Interviewer: A tryptophan, the only one in the target, sits on a helix at this site. The target is an Lrp/AsnC family transcriptional regulator from Pseudomonadota: MEFDSIDLKLLAELQRDCTPSLAELAEKVGSSKSVCGRRIQQLVDAGVIRGRAAVLDQEKVGLGITVFAHVKMKKHDSQSLENFADFMFRYPQVLECHTMMGDFDFLLKIIVPSVADYKDFFWESLSKAQGVQEVNSSICLVSSCVTTELPLSYLSGELGLSGELGGQPRA

The starting minibinder has 63 residues: SEADRAEKILNDTVDLQEEFEEKARQAIEEGRDPRPYSMQKLFSEEQIERGKRLVERLREREQ

Backbone model:
Amino acid sequence: MEFDSIDLKLLAELQRDCTPSLAELAEKVGSSKSVCGRRIQQLVDAGVIRGRAAVLDQEKVGLGITVFAHVKMKKHDSQSLENFADFMFRYPQVLECHTMMGDFDFLLKIIVPSVADYKDFFWESLSKAQGVQEVNSSICLVSSCVTTELPLSYLSGELGLSGELGGQPRA
Amino acid sequence: SEADRAEKILNDTVDLQEEFEEKARQAIEEGRDPRPYSMQKLFSEEQIERGKRLVERLREREQ
């Protein structure tokens, strides 16, 4: 799917703040309500906009521990890898599960309220996962930058939109 | 404070690692399977020291 300048401007505004009305959004992107409404619906239908949701501060809600776990599997066949990923999907503590090239097979992003809760999670999940050889649990001491904003400036090429899109250095 | 939070996380992580290490060792001595405790890769003393230096730097910035 190719994006024109209106599409990119809509995506940039919506990924930062989706609370403005359609009229406010149209003003910001220099278009009409009807054009913006149609383009947003097309982006939703195409699956480019996967949803609209509040972005929560994890510490203020009491979920302040982030763990990045590298998982090494005993066997590297496709079925073993798929079985592990499917198993981990069951756990809401696992926000991300990535298949990796390198010395480890998976990278998991795990969020829990405390290190003690991570211990409990480990017992309930990773300890029961078939085929796991080793887990390297890197518990975050500081999270300096956490954002959902995609760097849309890569998509703006010849359109001259880099300053209006995500991915520029923040002030 | 950010330094206080980081220090607590570091200390709790070291405590967790020591518990896993001790329980794995105890299981082996008693002829039991040390899993799942043996699955967890332990942080080296060098890695723990890097964490301590990070906390120290955070405290300096808070002064």
């Amino acid at each position: 799917m190719e994006f024109d300048s209106i599409d990119l401007k809509l995506l940039a505004e919506l990924q930062r703040d989706c609370t403005p009305s359609l009229a406010e959004l149209a003003e910001k992107v220099g278009s009409s309500k009807s054009v913006c409404g149609r383009r947003i619906q097309q982006l939703v239908d195409a699956g480019v906009i996967r949803g609209r949701a509040a972005v929560l501060d994890q510490e203020k809600v009491g979920l302040g521990i982030t763990v990045f776990a590298h998982v090494k599997m005993k066997k590297h066949d496709s079925q073993s890898l798929e079985n592990f990923a499917d198993f981990m999907f069951r756990y809401p503590q696992v926000l991300e599960c990535h298949t990796m090239m390198g010395d480890f097979d998976f990278l998991l992003k795990i969020i829990v309220p405390s290190v003690a809760d991570y211990k409990d999670f480990f017992w309930e999940s990773l300890s029961k996962a078939q085929g796991v050889q080793e887990v390297n649990s890197s518990i975050c001491l500081v999270s300096s930058c956490v954002t959902t904003e995609l760097p849309l400036s890569y998509l703006s090429g010849e359109l001259g939109l880099s300053g209006e899109l995500g991915g520029q250095p923040r002030a | 404070s950010e330094a206080d939070r980081a220090e607590k996380i570091l200390n709790d992580t070291v405590d967790l690692q020591e518990e896993f290490e001790e329980k794995a060792r105890q299981a082996i001595e008693e002829g039991r399977d040390p899993r799942p405790y043996s699955m967890q890769k332990l942080f080296s003393e060098e890695q723990i020291e890097r964490g301590k230096r990070l906390v120290e730097r955070l405290r300096e910035r808070e002064q």

How do they meet?

Designer: Every structure and outcome here is computed rather than measured. The binder's first helix lies against target residues including I65, V115, K119 and L141. Its loop passes the target's W123 and pairs with the strand at V135, and its second helix reaches target L141.

Interviewer: With that as the incumbent, what does R35Y/Q40L/L54V do?

Designer: Predicted affinity holds about level, so the incumbent stays. In the loop, Y35 hydrogen-bonds to the target backbone at S127 instead of V132, and L40 trades a hydrogen bond to target S137 for packing against F122. On the second helix, V54 still meets target L141.

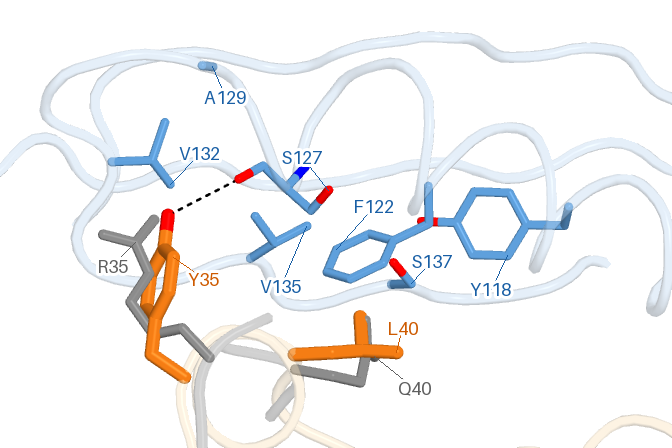
Q40L and R35Y, old side chains gray and new ones orange, with target residues including F122, S127 and S137 in blue. Throughout, dashed lines are the polar contacts of just the one model drawn; some don't hold up in repeat predictions, and the text doesn't count them.

Interviewer: And E19G, in the first helix?

Designer: The modelled interface deteriorates. Glycine gives up the packing and salt bridge with target K119, and may also loosen the helix. New loop contacts apparently cannot compensate.

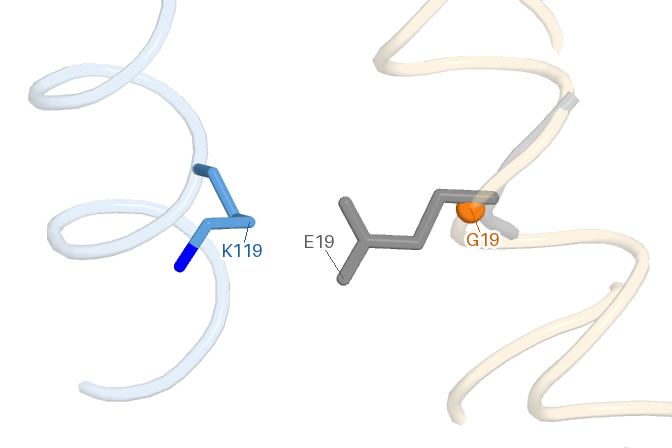
E19G beside target K119.

Interviewer: What about I9W/Q40D/L54S?

Designer: Predicted affinity falls sharply, and the variant cannot be placed reliably. Binder I9 and L54 normally share target L141, so tryptophan may crowd that patch while serine withdraws hydrophobic cover. No single swap can be blamed.

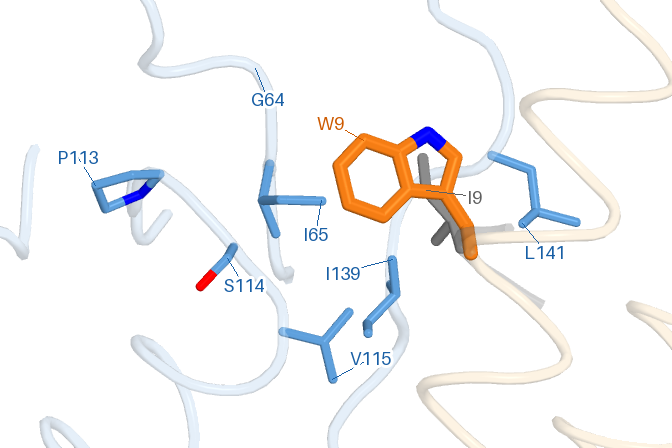
I9W among target I65, V115, I139 and L141.

Interviewer: How does R5I/A6L/L10F fare?

Designer: The modelled interface deteriorates badly, leaving the binder's position uncertain. These first-helix swaps remove the salt bridge to target E59 and add bulk near L141, and either could contribute.

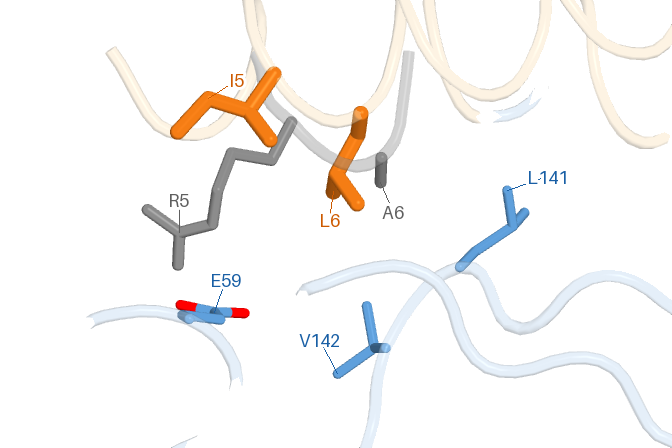
A6L and R5I near target E59, L141 and V142.

Interviewer: And Y37V, in the loop?

Designer: There is little change in predicted affinity, and the swap is dropped. Valine rests against target W123 as tyrosine does, suggesting that this contact needs no aromatic partner.

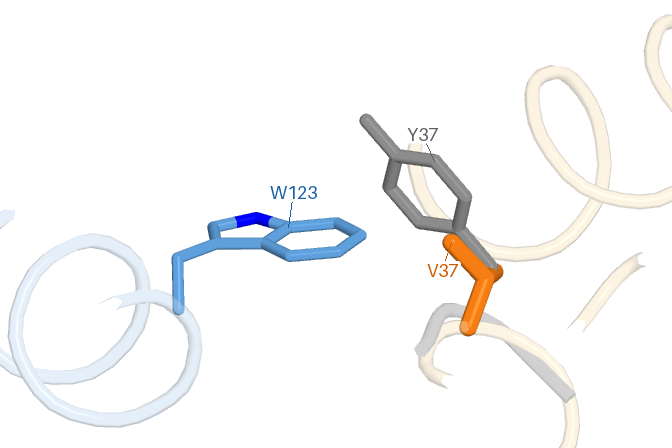
Y37V beside target W123.

Interviewer: What happens with Q40I?

Designer: The modelled interface is about as good as before, so the incumbent stands. Isoleucine exchanges the hydrogen bond to target S137 for contact with F122. Binder K41 adds a salt bridge to target E134 and a backbone bond to S137, without evident net benefit.

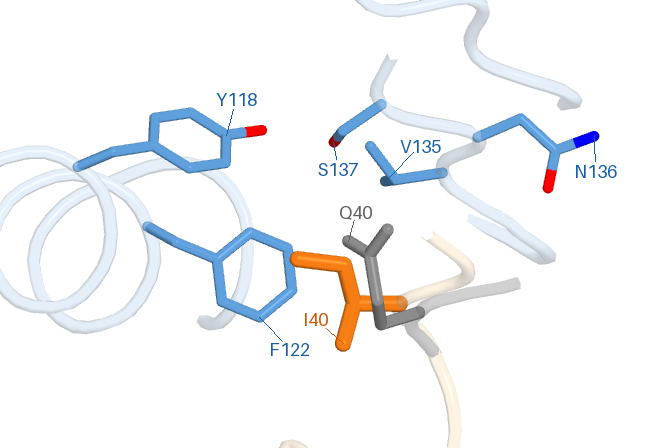
Q40I with target F122, V135 and S137.

Interviewer: What about D12L/E19Q/P36N?

Designer: Predicted affinity falls steeply, with no dependable placement on the target. Neutral Q19 cannot keep the salt bridge to target K119, and N36 replaces a rigid proline that lies against target W123 and S127. L12 also changes a neighbor of target V115, so the cause stays unresolved.

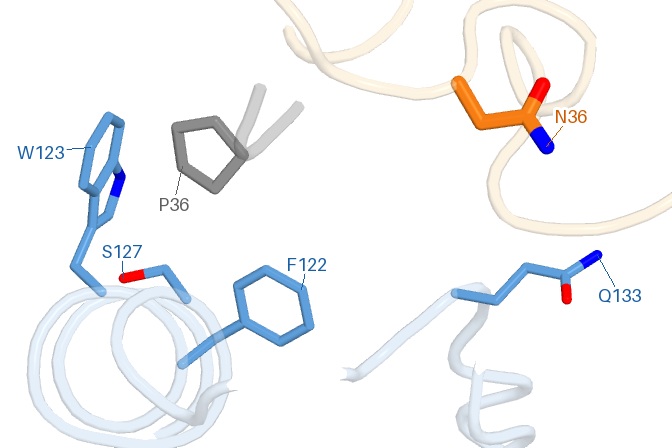
P36N, with the variant laid onto the earlier design's pose, near target F122, W123 and S127.

Interviewer: And Q40L alone?

Designer: Predicted affinity rises, making this the incumbent. Like isoleucine, leucine leaves target S137 for F122, and binder K41 again gains its backbone bond. This time binder L42 also settles against target S137 and I139. Leucine, branching farther from the backbone than isoleucine, may seat the loop better. In the earlier triple variant, R35Y and L54V presumably offset the benefit between them.

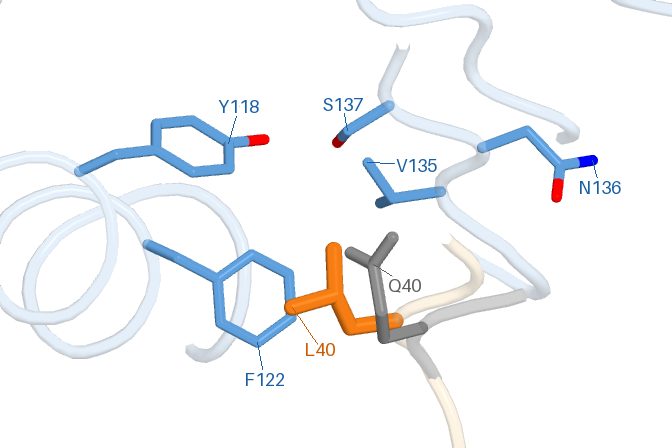
Q40L with target F122, V135 and S137.

Interviewer: On that background, what does I9K/I28E/R35G do?

Designer: The modelled interface neither improves nor deteriorates appreciably, and the swaps are left behind. K9 keeps the contacts with target I65 and L141, probably through its long carbon stem, while adding a salt bridge to E59 and a hydrogen bond to the G64 backbone. G35 removes a positive charge near target K74 but forfeits the hydrogen bond to V132. Binder position 28 has no lasting partner on the target either way.

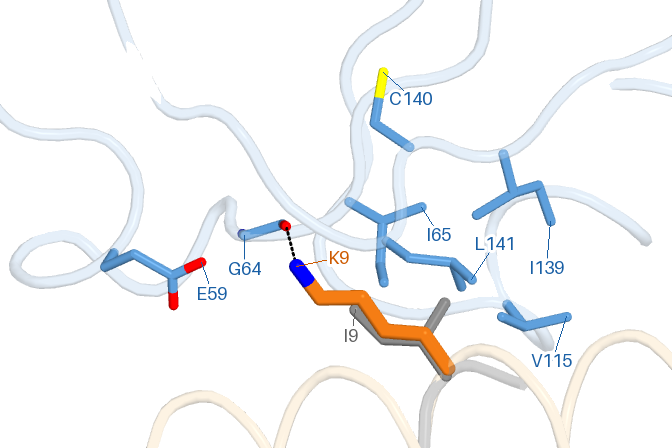
I9K among target E59, G64, I65 and L141.

Interviewer: And I9K/L16V/M39W?

Designer: Here predicted affinity falls. K9 again reaches target E59, and V16 keeps leucine's partners, target V115 and K119. W39 touches target F122, but both it and binder K41 lose their backbone bonds to V135, and binder L40 comes off F122. The large ring may pry the loop from the strand, though this variant does not isolate it.

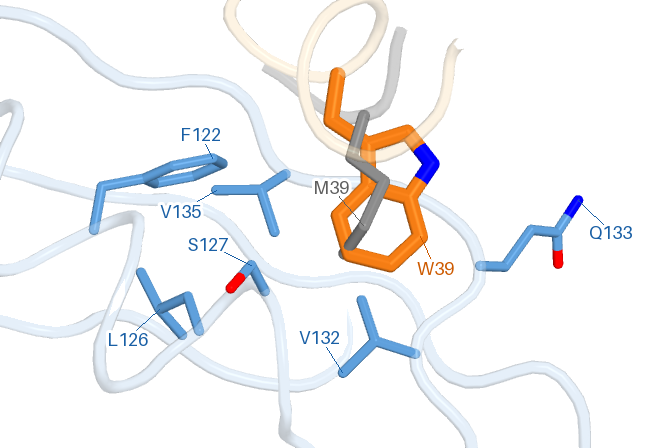
M39W with target F122, S127, V132 and V135.

Interviewer: How does R35G/S44D/L54F fare?

Designer: The modelled interface improves, and all three swaps join the incumbent. On the second helix, F54 covers target V142 as well as L141, a hydrophobic pair that plausibly suits a broader side chain. G35 removes the charge near target K74, and loop position 44 has no consistent contact before or after. Binder E2 now meets target V142, and binder M39 adds F122 and V135. The credit cannot be divided among the three.

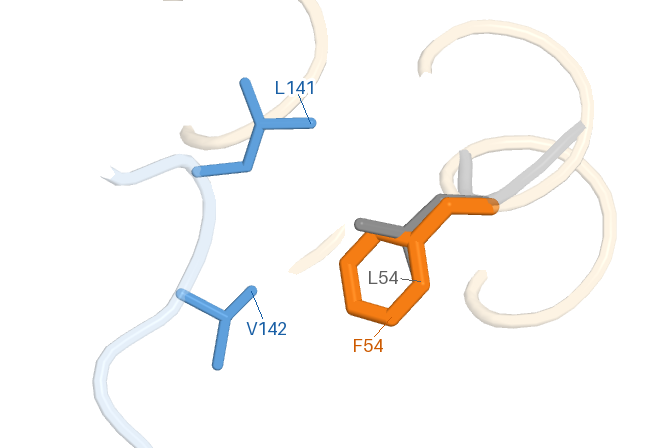
L54F beside target L141 and V142.

Interviewer: What about I9K/F20I/L40Y?

Designer: There is a large fall in predicted affinity. Binder F20 spans target K119, F122 and W123, whereas isoleucine only grazes W123. Y40 keeps target F122 but trades V135 for Y118 and S137, and binder M39 loses F122 and S127. K9 pairs with target E59 as binder R5 loses that salt bridge. Poorer packing against the target's aromatic residues is a likely contributor.

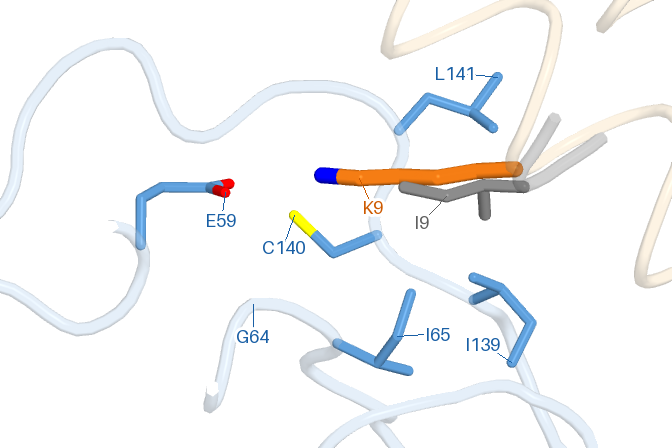
I9K near target E59, I65 and L141.

Interviewer: And D12W, in the first helix?

Designer: The modelled interface deteriorates. Tryptophan lies against target V115 just as aspartate does, so the contacts do not explain the loss. The extra bulk finds no new partner.

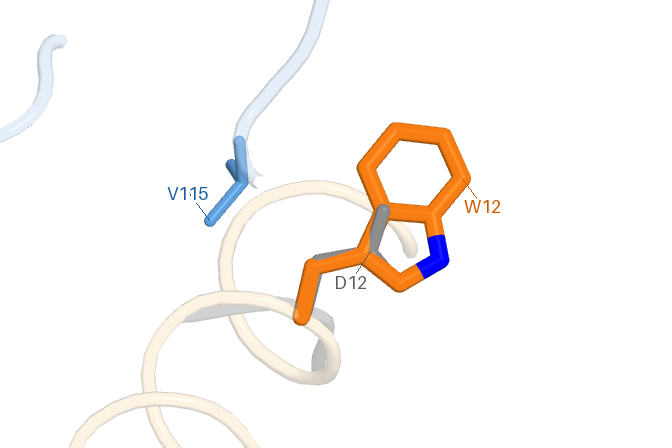
D12W beside target V115.

Interviewer: What happens with M39L?

Designer: Predicted affinity falls. Methionine reaches from the loop to target F122, S127, V132, E134 and V135. Leucine keeps the backbone bond to V135 but none of that packing, and binder L40 and K41 also lose contacts. The space between the target's helix and strand seems to need a long, flexible, unbranched side chain.

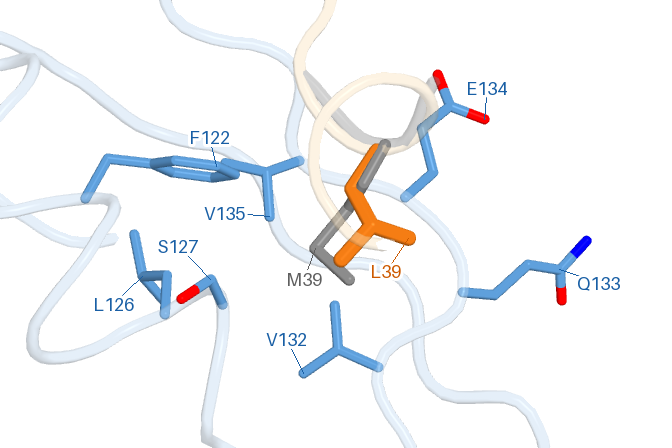
M39L with target F122, S127, V132, E134 and V135.

Interviewer: How about D12P/M39Y/L42S?

Designer: The modelled interface deteriorates severely. P12 still touches target V115, but proline tends to disrupt a helix. Y39 keeps the backbone bond while losing target S127 and E134, and the small, polar S42 no longer reaches target I139. Any of the three could contribute.

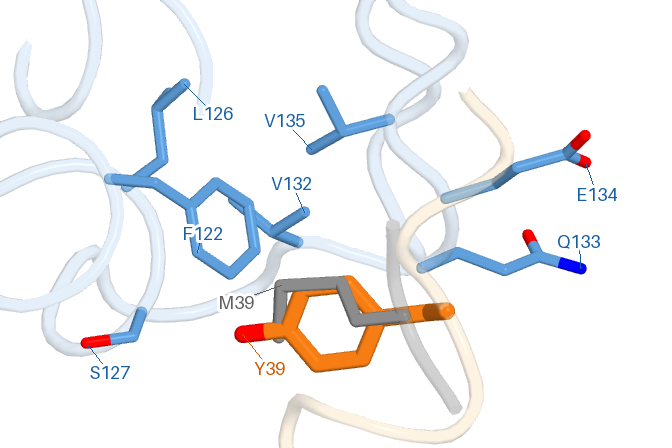
M39Y with target F122, V132 and V135.

Interviewer: And F43V, in the loop?

Designer: Predicted affinity rises, and the variant becomes the incumbent. Phenylalanine only brushes target I139, and valine has no persistent contact, so the contacts leave the gain unexplained. Shedding a little-used ring might let the loop settle more easily.

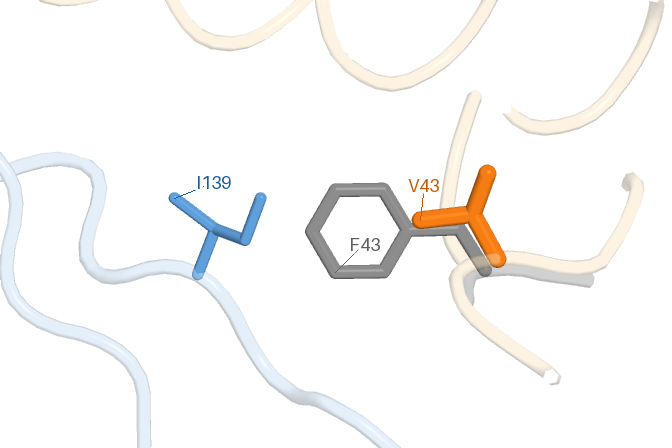
F43V near target I139.

Interviewer: Which design is best overall?

Designer: The one carrying R35G/Q40L/F43V/S44D/L54F. Its interface is confidently modelled, and its predicted affinity is far above that of the start: SEADRAEKILNDTVDLQEEFEEKARQAIEEGRDPGPYSMLKLVDEEQIERGKRFVERLREREQ

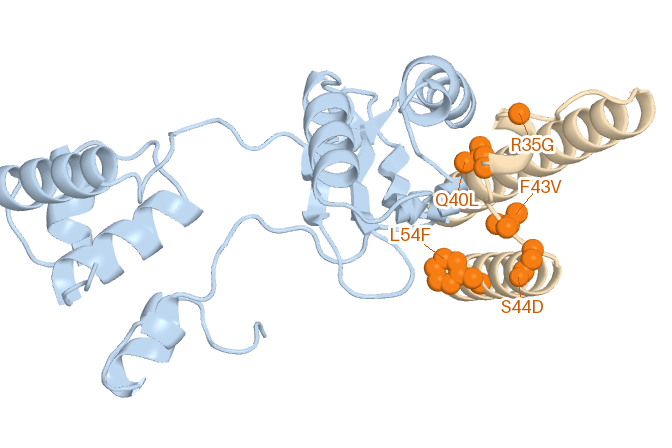
The whole final complex, target pale blue and binder pale orange, with side chains that differ from the start as orange spheres.

Interviewer: So what does this target want from a binder?

Designer: The predictions favor a loop whose backbone pairs with target V135 and S137, flanked by well-fitted hydrophobic side chains. On the binder, that means methionine at 39, leucine at 40 against target F122, and leucine at 42 against I139. Position 37 accepts valine or tyrosine, and 43 does better with valine than phenylalanine.

On the binder's helices, they favor keeping F20 against target F122 and W123, and I9 against I65 and L141. The best design also has F54 over target L141 and V142, though that swap is never tested alone. Opposite charges complete the interface, with binder E19 facing target K119 and binder R5 facing target E59.

They disfavor branched or aromatic side chains at 39, tryptophan at 12, and variants that put glycine or proline in the first helix or add bulk to it near target L141. Extra hydrophobic surface appears to help only where its shape fits.